Researcher: The target is a bacterial addiction module antidote protein of the HigA family. The site is a largely helical surface with adjoining loops, and the binder is a nanobody.

Target: MITKRKPRHPGELIKRQYLEPLNMTITELAEILNVSRKTVSEIVNEQASVTPNMALRLARAFQTTPELWLNLQQKYDVWCAANESEAWKEISPINLQTC

Starting nanobody: QVQLVESGGALVQPGGSLRLSCAASGFTDGISVMRWYRQAPGKEREWVAGILSILNKISYEDSVEGRFTISRDDARNTVYLQMNSLKPEDTAVYYCTKLQPAPGRIGPIEYWGQGTQVTVSS

Modelled complex:
Amino acid sequence: MITKRKPRHPGELIKRQYLEPLNMTITELAEILNVSRKTVSEIVNEQASVTPNMALRLARAFQTTPELWLNLQQKYDVWCAANESEAWKEISPINLQTC
Amino acid sequence: QVQLVESGGALVQPGGSLRLSCAASGFTDGISVMRWYRQAPGKEREWVAGILSILNKISYEDSVEGRFTISRDDARNTVYLQMNSLKPEDTAVYYCTKLQPAPGRIGPIEYWGQGTQVTVSS
Repeated sequence: MITKRKPRHPGELIKRQYLEPLNMTITELAEILNVSRKTVSEIVNEQASVTPNMALRLARAFQTTPELWLNLQQKYDVWCAANESEAWKEISPINLQTC
Repeated sequence: QVQLVESGGALVQPGGSLRLSCAASGFTDGISVMRWYRQAPGKEREWVAGILSILNKISYEDSVEGRFTISRDDARNTVYLQMNSLKPEDTAVYYCTKLQPAPGRIGPIEYWGQGTQVTVSS
């Protein structure tokens, strides 16, 4: 379901719900996740998506499910796609009714 | 059965030392921040010191840096606050807190102990 409000990027949730409360830097999270600082920075600054591999790492580190992160990313991406173009609205629904 | 239990609070003279302990039980391993807060009579609570578990990152509030030392004993799941050169303004109830990510939610859960009284007076 596409919401009217822009959903938050998973990177904002990492920043506000984990980095800030835990007083943890991007560099420190990258060390914990065993990835480059650039990788974490791009996600936190909303310039890159959470991939399935990153969702697994975040889930391990933060005791979530990987689906939590992937669902957040999916909602964000679909909303952005829906609001960046009208082309998808021009597709007619397939009518499978039979009598 | 998650529990934080502080101990070690006492009455001491100015210039004295105390070591506070915070024993944590019922927690799983993982990323967490153990913190000390204090609240003096009639004042808002204030953060004193913290330690980030996996990276062993330690930080202090400016007025205690150099006088207080936070440390931990992983085997006993206990965090300590060594307080040296105590001043009357250090008089407060000291609280141990823990922030830890937990299953089934976004963001860490915040846990608090009951507090231990530290009084610095002549």

Modeller: Numbering is sequential along each chain, with no antibody scheme. However believable they look, all structures and binding effects here are computed, not measured.

Researcher: What does K57R do in CDR2?

Modeller: It is predicted to strengthen binding, so this mutant becomes the template, the design that further mutations build on. Like lysine, arginine forms a salt bridge with target Glu28 and a hydrogen bond to the backbone of target Asn23. The gain may be indirect, since binder Arg35 now bonds to the backbone of target Pro21.

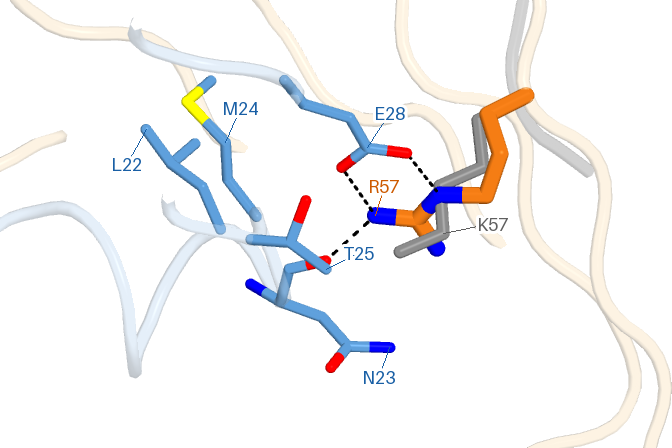
K57R near target Asn23 and Glu28, with the old side chain gray, the new one orange and target residues blue. Each close-up shows one of several predicted models, with close polar atoms joined by dashes; the description keeps to bonds found in a majority of the models.

Researcher: And L52Y, P101N and A102V together?

Modeller: The modelled interface deteriorates sharply. Binder residue 52 trades target Met24 and Glu28 for Leu22 and Asn23. Binder Asn101 gives up proline's packing against target Tyr18 and Phe62 for a hydrogen bond, while binder Val102 makes no lasting contact and Ile31 loses hydrophobic partners. Lost nonpolar packing probably matters, but no single mutation can be blamed.

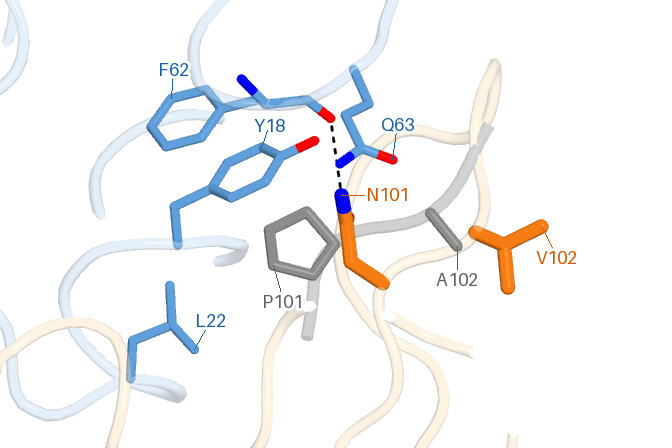
P101N and A102V beside target Tyr18, Phe62 and Gln63.

Researcher: What about L99I in CDR3?

Modeller: Predicted binding holds level, and the template stays. Both hydrophobic isomers rest against target Pro21 and Leu22.

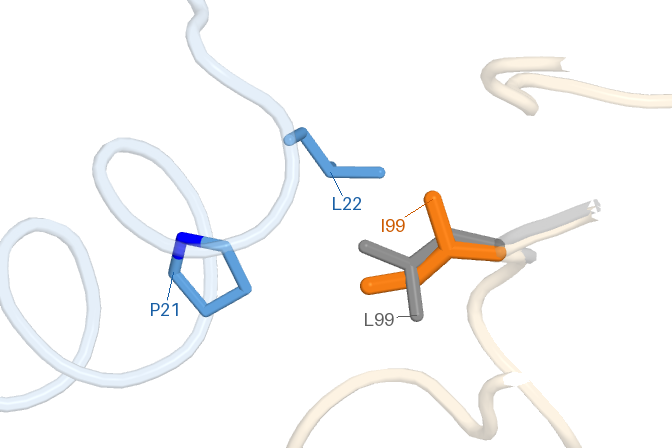
L99I beside target Pro21 and Leu22.

Researcher: And D29P in CDR1?

Modeller: The predicted effect is neutral. Either residue only grazes target Gln63.

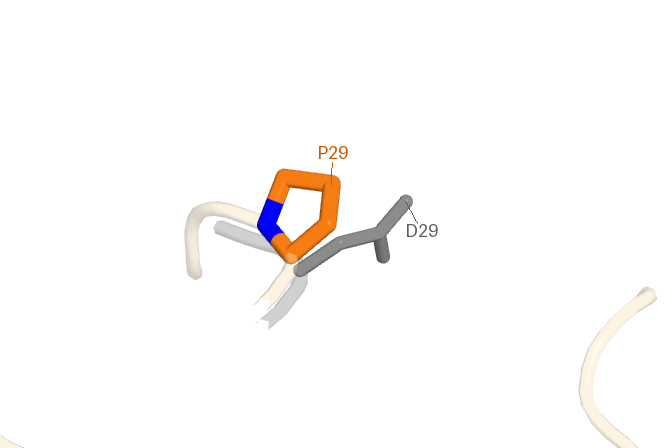
D29P, with no target residue near enough to draw.

Researcher: What if D29P, S53L and L99I come together?

Modeller: The modelled interaction gets stronger, and all three enter the template. Their own contacts are unchanged, with binder residue 53 still not engaging the target, but neighbouring Ile54 now meets target Ile32. Leucine may reposition CDR2, though without a mutant carrying S53L alone, its effect cannot be separated from that of the combination.

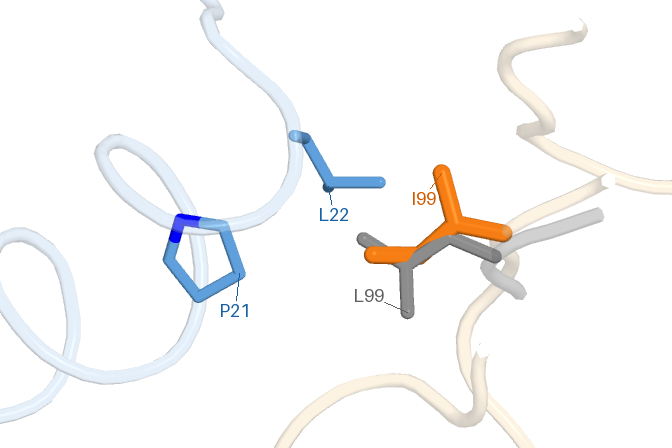
L99I in the combined mutant, beside target Pro21 and Leu22.

Researcher: How does P108F fare?

Modeller: Predicted binding is about the same. Phenylalanine keeps target Pro21 but loses Leu22. Binder Ile106 gains target Tyr18 and Trp69, and the hydrogen bond to target Gln63 passes from binder Pro101 to Gly104. Gains and losses may cancel.

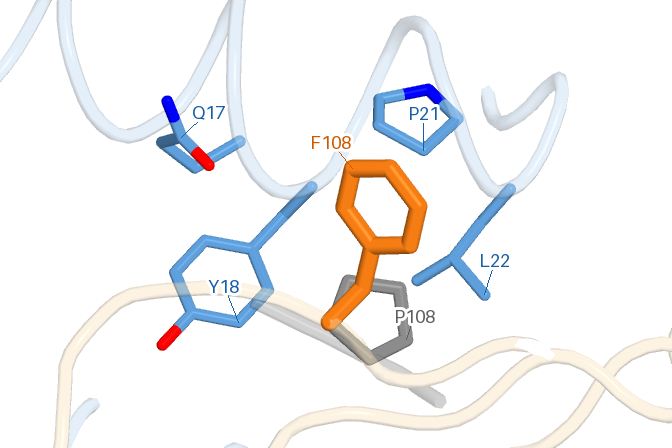
P108F near target Pro21 and Leu22.

Researcher: And G104S?

Modeller: It is predicted to weaken binding greatly. Glycine brushes target Gln63, whereas serine has no stable partner. The nanobody shifts, and its Ile31 leaves target Ile32 and Ala61 for Tyr18 and Leu22. Perhaps the loop in this template needs a shape that glycine adopts more easily.

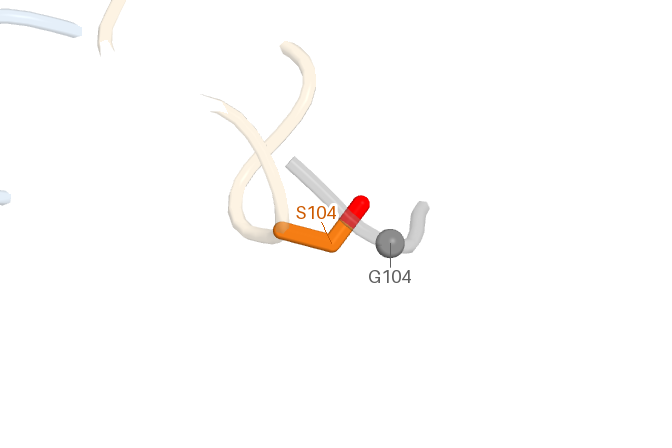
G104S, with the old binder overlaid on the new pose and no target residue close enough to draw.

Researcher: What does N56G do?

Modeller: It leaves predicted binding essentially unchanged. Neither residue makes sustained contact with the target.

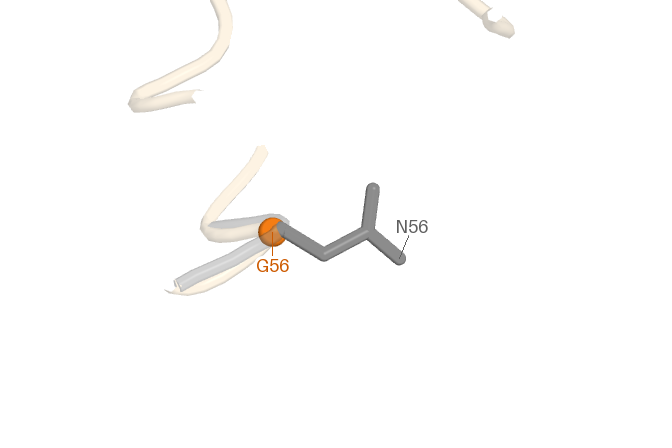
N56G, with no target residue within drawing range.

Researcher: And G104P?

Modeller: The predicted effect is negative. Proline reaches target Leu13 and Leu68, but binder Ile106 loses that same Leu13, and binder Pro101 and Pro103 lose their hold on target Gln63. The rigid ring seems to win contacts at its neighbours' expense.

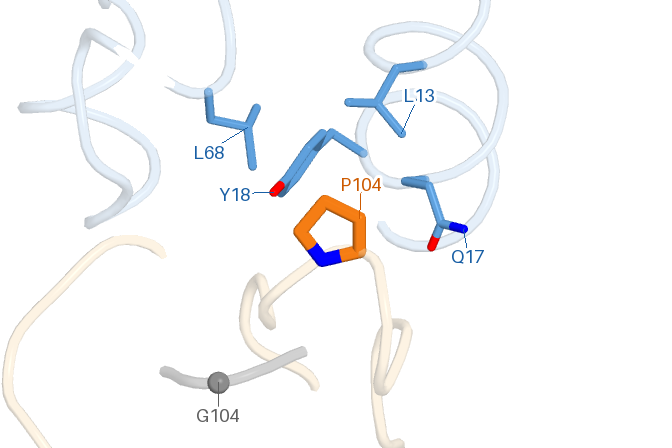
G104P near target Leu13 and Leu68, with the old binder overlaid on the new pose.

Researcher: What about P108V?

Modeller: The modelled interface improves, and valine joins the template. It keeps proline's contacts with target Pro21 and Leu22. Target Tyr18 gains a hydrogen bond with the backbone of binder Arg105 and packing from binder Ile106. At target Gln63, a backbone bond from binder Gly104 replaces the contacts of binder Pro101 and Pro103. Phenylalanine causes a similar rearrangement, so valine's advantage may lie in freeing the loop while still covering target Leu22.

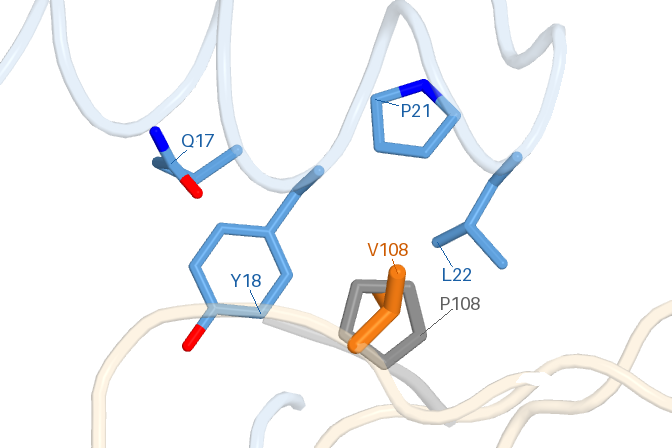
P108V beside target Tyr18, Pro21 and Leu22.

Researcher: How about R35W, I99A and V108E?

Modeller: The modelled interaction gets much weaker. The nanobody cannot be placed reliably, so its new contacts are unknown. All three original residues meet target Pro21, and adding bulk, trimming a hydrophobic side chain and introducing charge could each disrupt that nonpolar patch.

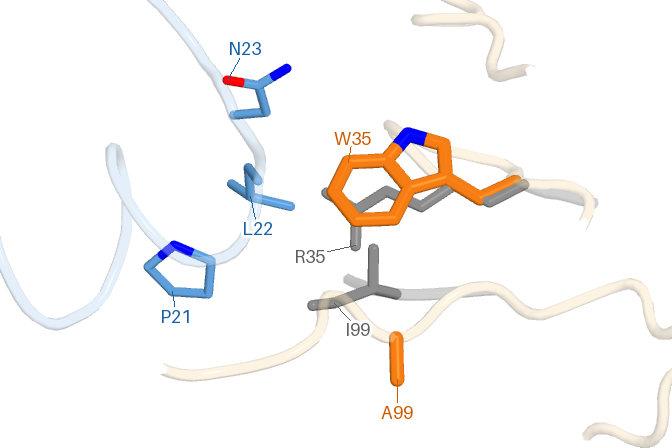
R35W and I99A, overlaid on the template's pose near target Pro21, Leu22 and Asn23.

Researcher: And R57K, I99L and V108P?

Modeller: Together these reversions are predicted to weaken binding. Lysine keeps the salt bridge but loses the bond to target Asn23, and leucine loses target Leu22. CDR3 returns to its earlier contacts with target Gln63 and gives up its added ones with target Tyr18. That fits undoing P108V, although the other mutations may contribute.

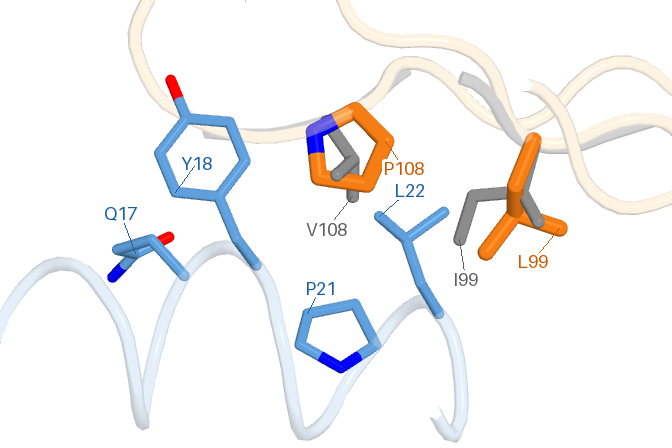
V108P and I99L beside target Tyr18, Pro21 and Leu22.

Researcher: What happens with R57S?

Modeller: Predicted binding hardly moves, so arginine stays. Serine replaces the salt bridge to target Glu28 with a hydrogen bond and loses target Asn23, while binder Arg35 gains a bond to the backbone of target Leu22. A positive charge here appears dispensable.

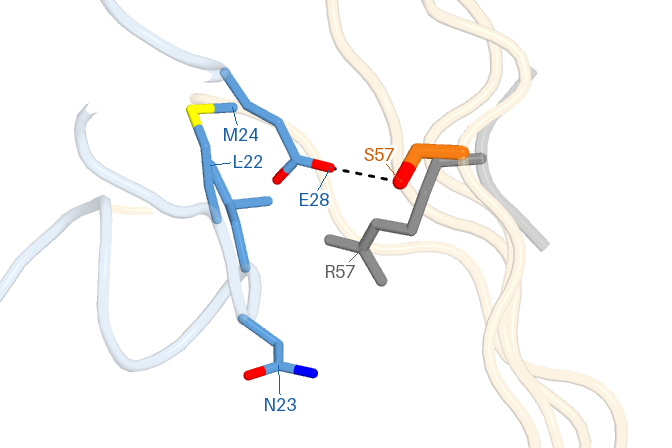
R57S near target Asn23 and Glu28.

Researcher: And I54L, I99L and P101R?

Modeller: The predicted effect is strongly negative. Both leucines preserve the isoleucines' contacts, but arginine abandons target Tyr18 and Phe62 for Gln63, and binder Gly104 and Arg105 lose their backbone bonds. A long, charged side chain probably suits those aromatic rings less than compact proline does, though this mutant does not isolate it.

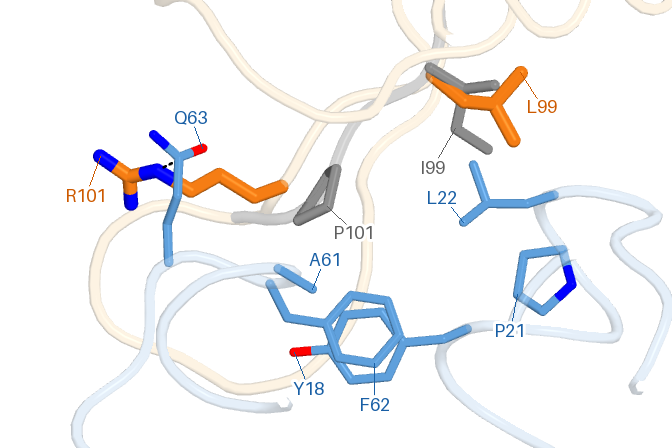
P101R and I99L near target Tyr18, Leu22, Phe62 and Gln63.

Researcher: What does G104M do?

Modeller: The modelled interaction is about as strong as before. Methionine retains the backbone bond to target Gln63 and adds contact with target Thr65. Glycine thus seems unnecessary in this template, whose rearranged loop may accept a side chain more readily than the one that receives serine or proline.

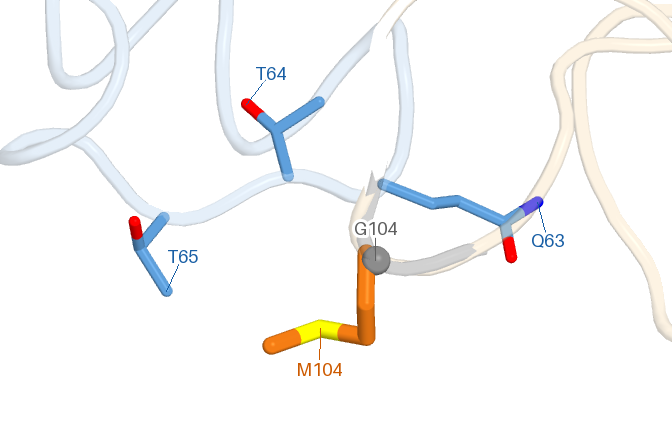
G104M beside target Gln63, Thr64 and Thr65.

Researcher: And I106L?

Modeller: There is little predicted difference. Leucine keeps target Tyr18, Leu68 and Trp69, exchanging Leu13 and Gln17 for Leu72. This hydrophobic surface apparently accommodates either shape.

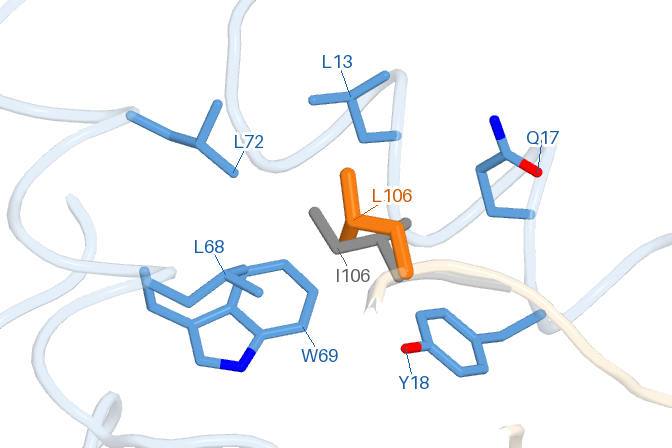
I106L among target Leu13, Tyr18, Leu68, Trp69 and Leu72.

Researcher: How does R105Y fare?

Modeller: The modelled interface neither improves nor deteriorates appreciably. The backbone bond to target Tyr18 gives way to glancing contacts with target Tyr18, Thr64 and Leu68, suggesting that this bond alone is not decisive.

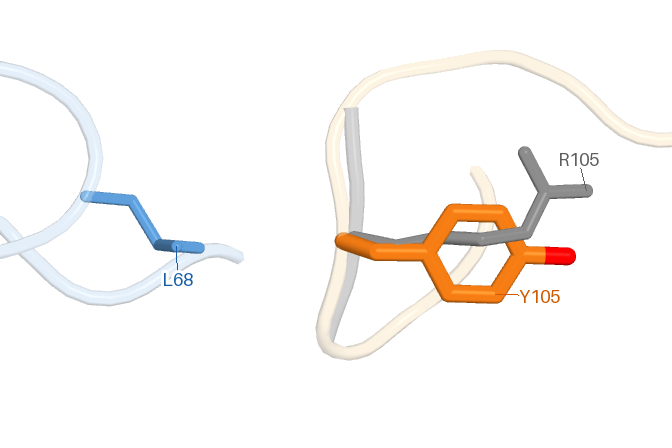
R105Y near target Leu68.

Researcher: What about Q100W?

Modeller: Its predicted effect is negligible. Glutamine has no regular target partner, and tryptophan, despite its size, only skims target Leu22.

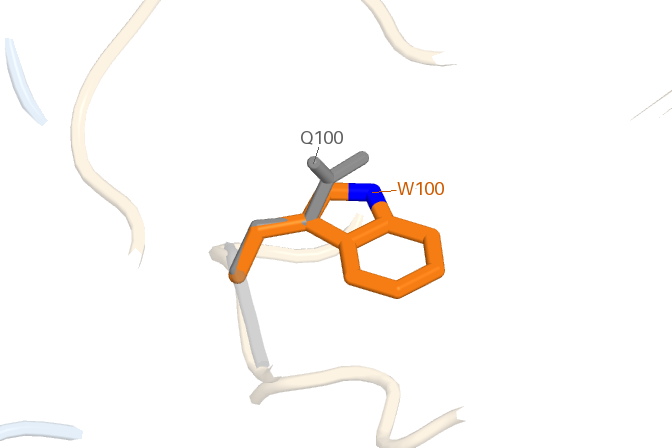
Q100W, with no target residue close enough to show.

Researcher: And P29D, R57K and I58K?

Modeller: Predicted binding stays level, and the template is retained. Binder residue 29 still grazes target Gln63, and binder residue 58 remains unengaged. Binder Lys57 loses target Asn23 but lies against target Glu28, keeping the salt bridge. The contacts do not clearly explain why arginine's earlier advantage is absent here.

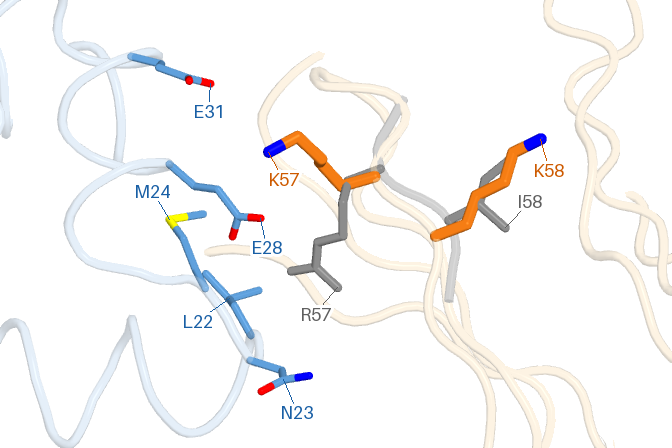
R57K and I58K near target Asn23, Glu28 and Glu31.

Researcher: Which design is best overall?

Modeller: The template carrying D29P, S53L, K57R, L99I and P108V. It is predicted to bind much more strongly than the starting nanobody, and its interface is modelled with confidence.

Final nanobody: QVQLVESGGALVQPGGSLRLSCAASGFTPGISVMRWYRQAPGKEREWVAGILLILNRISYEDSVEGRFTISRDDARNTVYLQMNSLKPEDTAVYYCTKIQPAPGRIGVIEYWGQGTQVTVSS

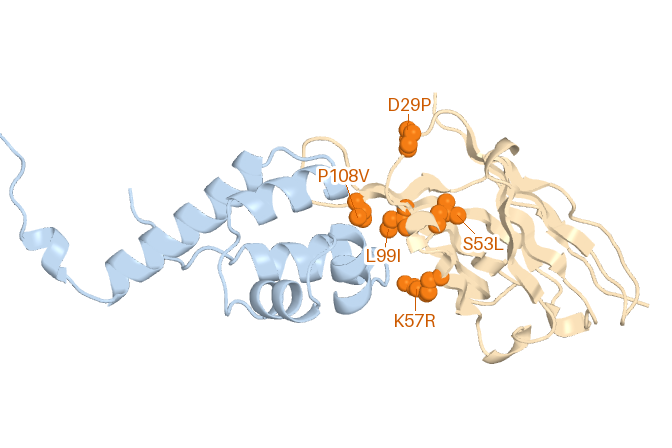
The final complex, with the target pale blue, the binder pale orange and side chains that differ from the start as orange spheres.

Researcher: What does this target want from a binder?

Modeller: The predictions favor moderately sized nonpolar side chains over its hydrophobic patches. Binder Ile99 and Val108 cover target Pro21 and Leu22, helped by binder Val33. Binder Pro101 sits against target Tyr18 and Phe62, and isoleucine or leucine at binder position 106 reaches target Leu68 and Trp69. Binder Ile31, Ile54 and Leu55 gather around target Ile32, while binder Leu52 covers target Met24.

Polar contacts complete the modelled interface. The CDR3 backbone bonds to target Tyr18 and Gln63, binder Arg35 bonds to the backbone of target Pro21, and binder position 57 offers a partner for target Glu28, with serine doing about as well as arginine.

The predictions argue against polar replacements for binder Pro101 and against drastic changes of size or charge around target Pro21, though both warnings come from combined mutations. Serine and proline at binder position 104 are disfavored in the template where they appear. Extra contacts alone often bring no predicted gain, so judge each mutation by what its whole loop keeps and loses.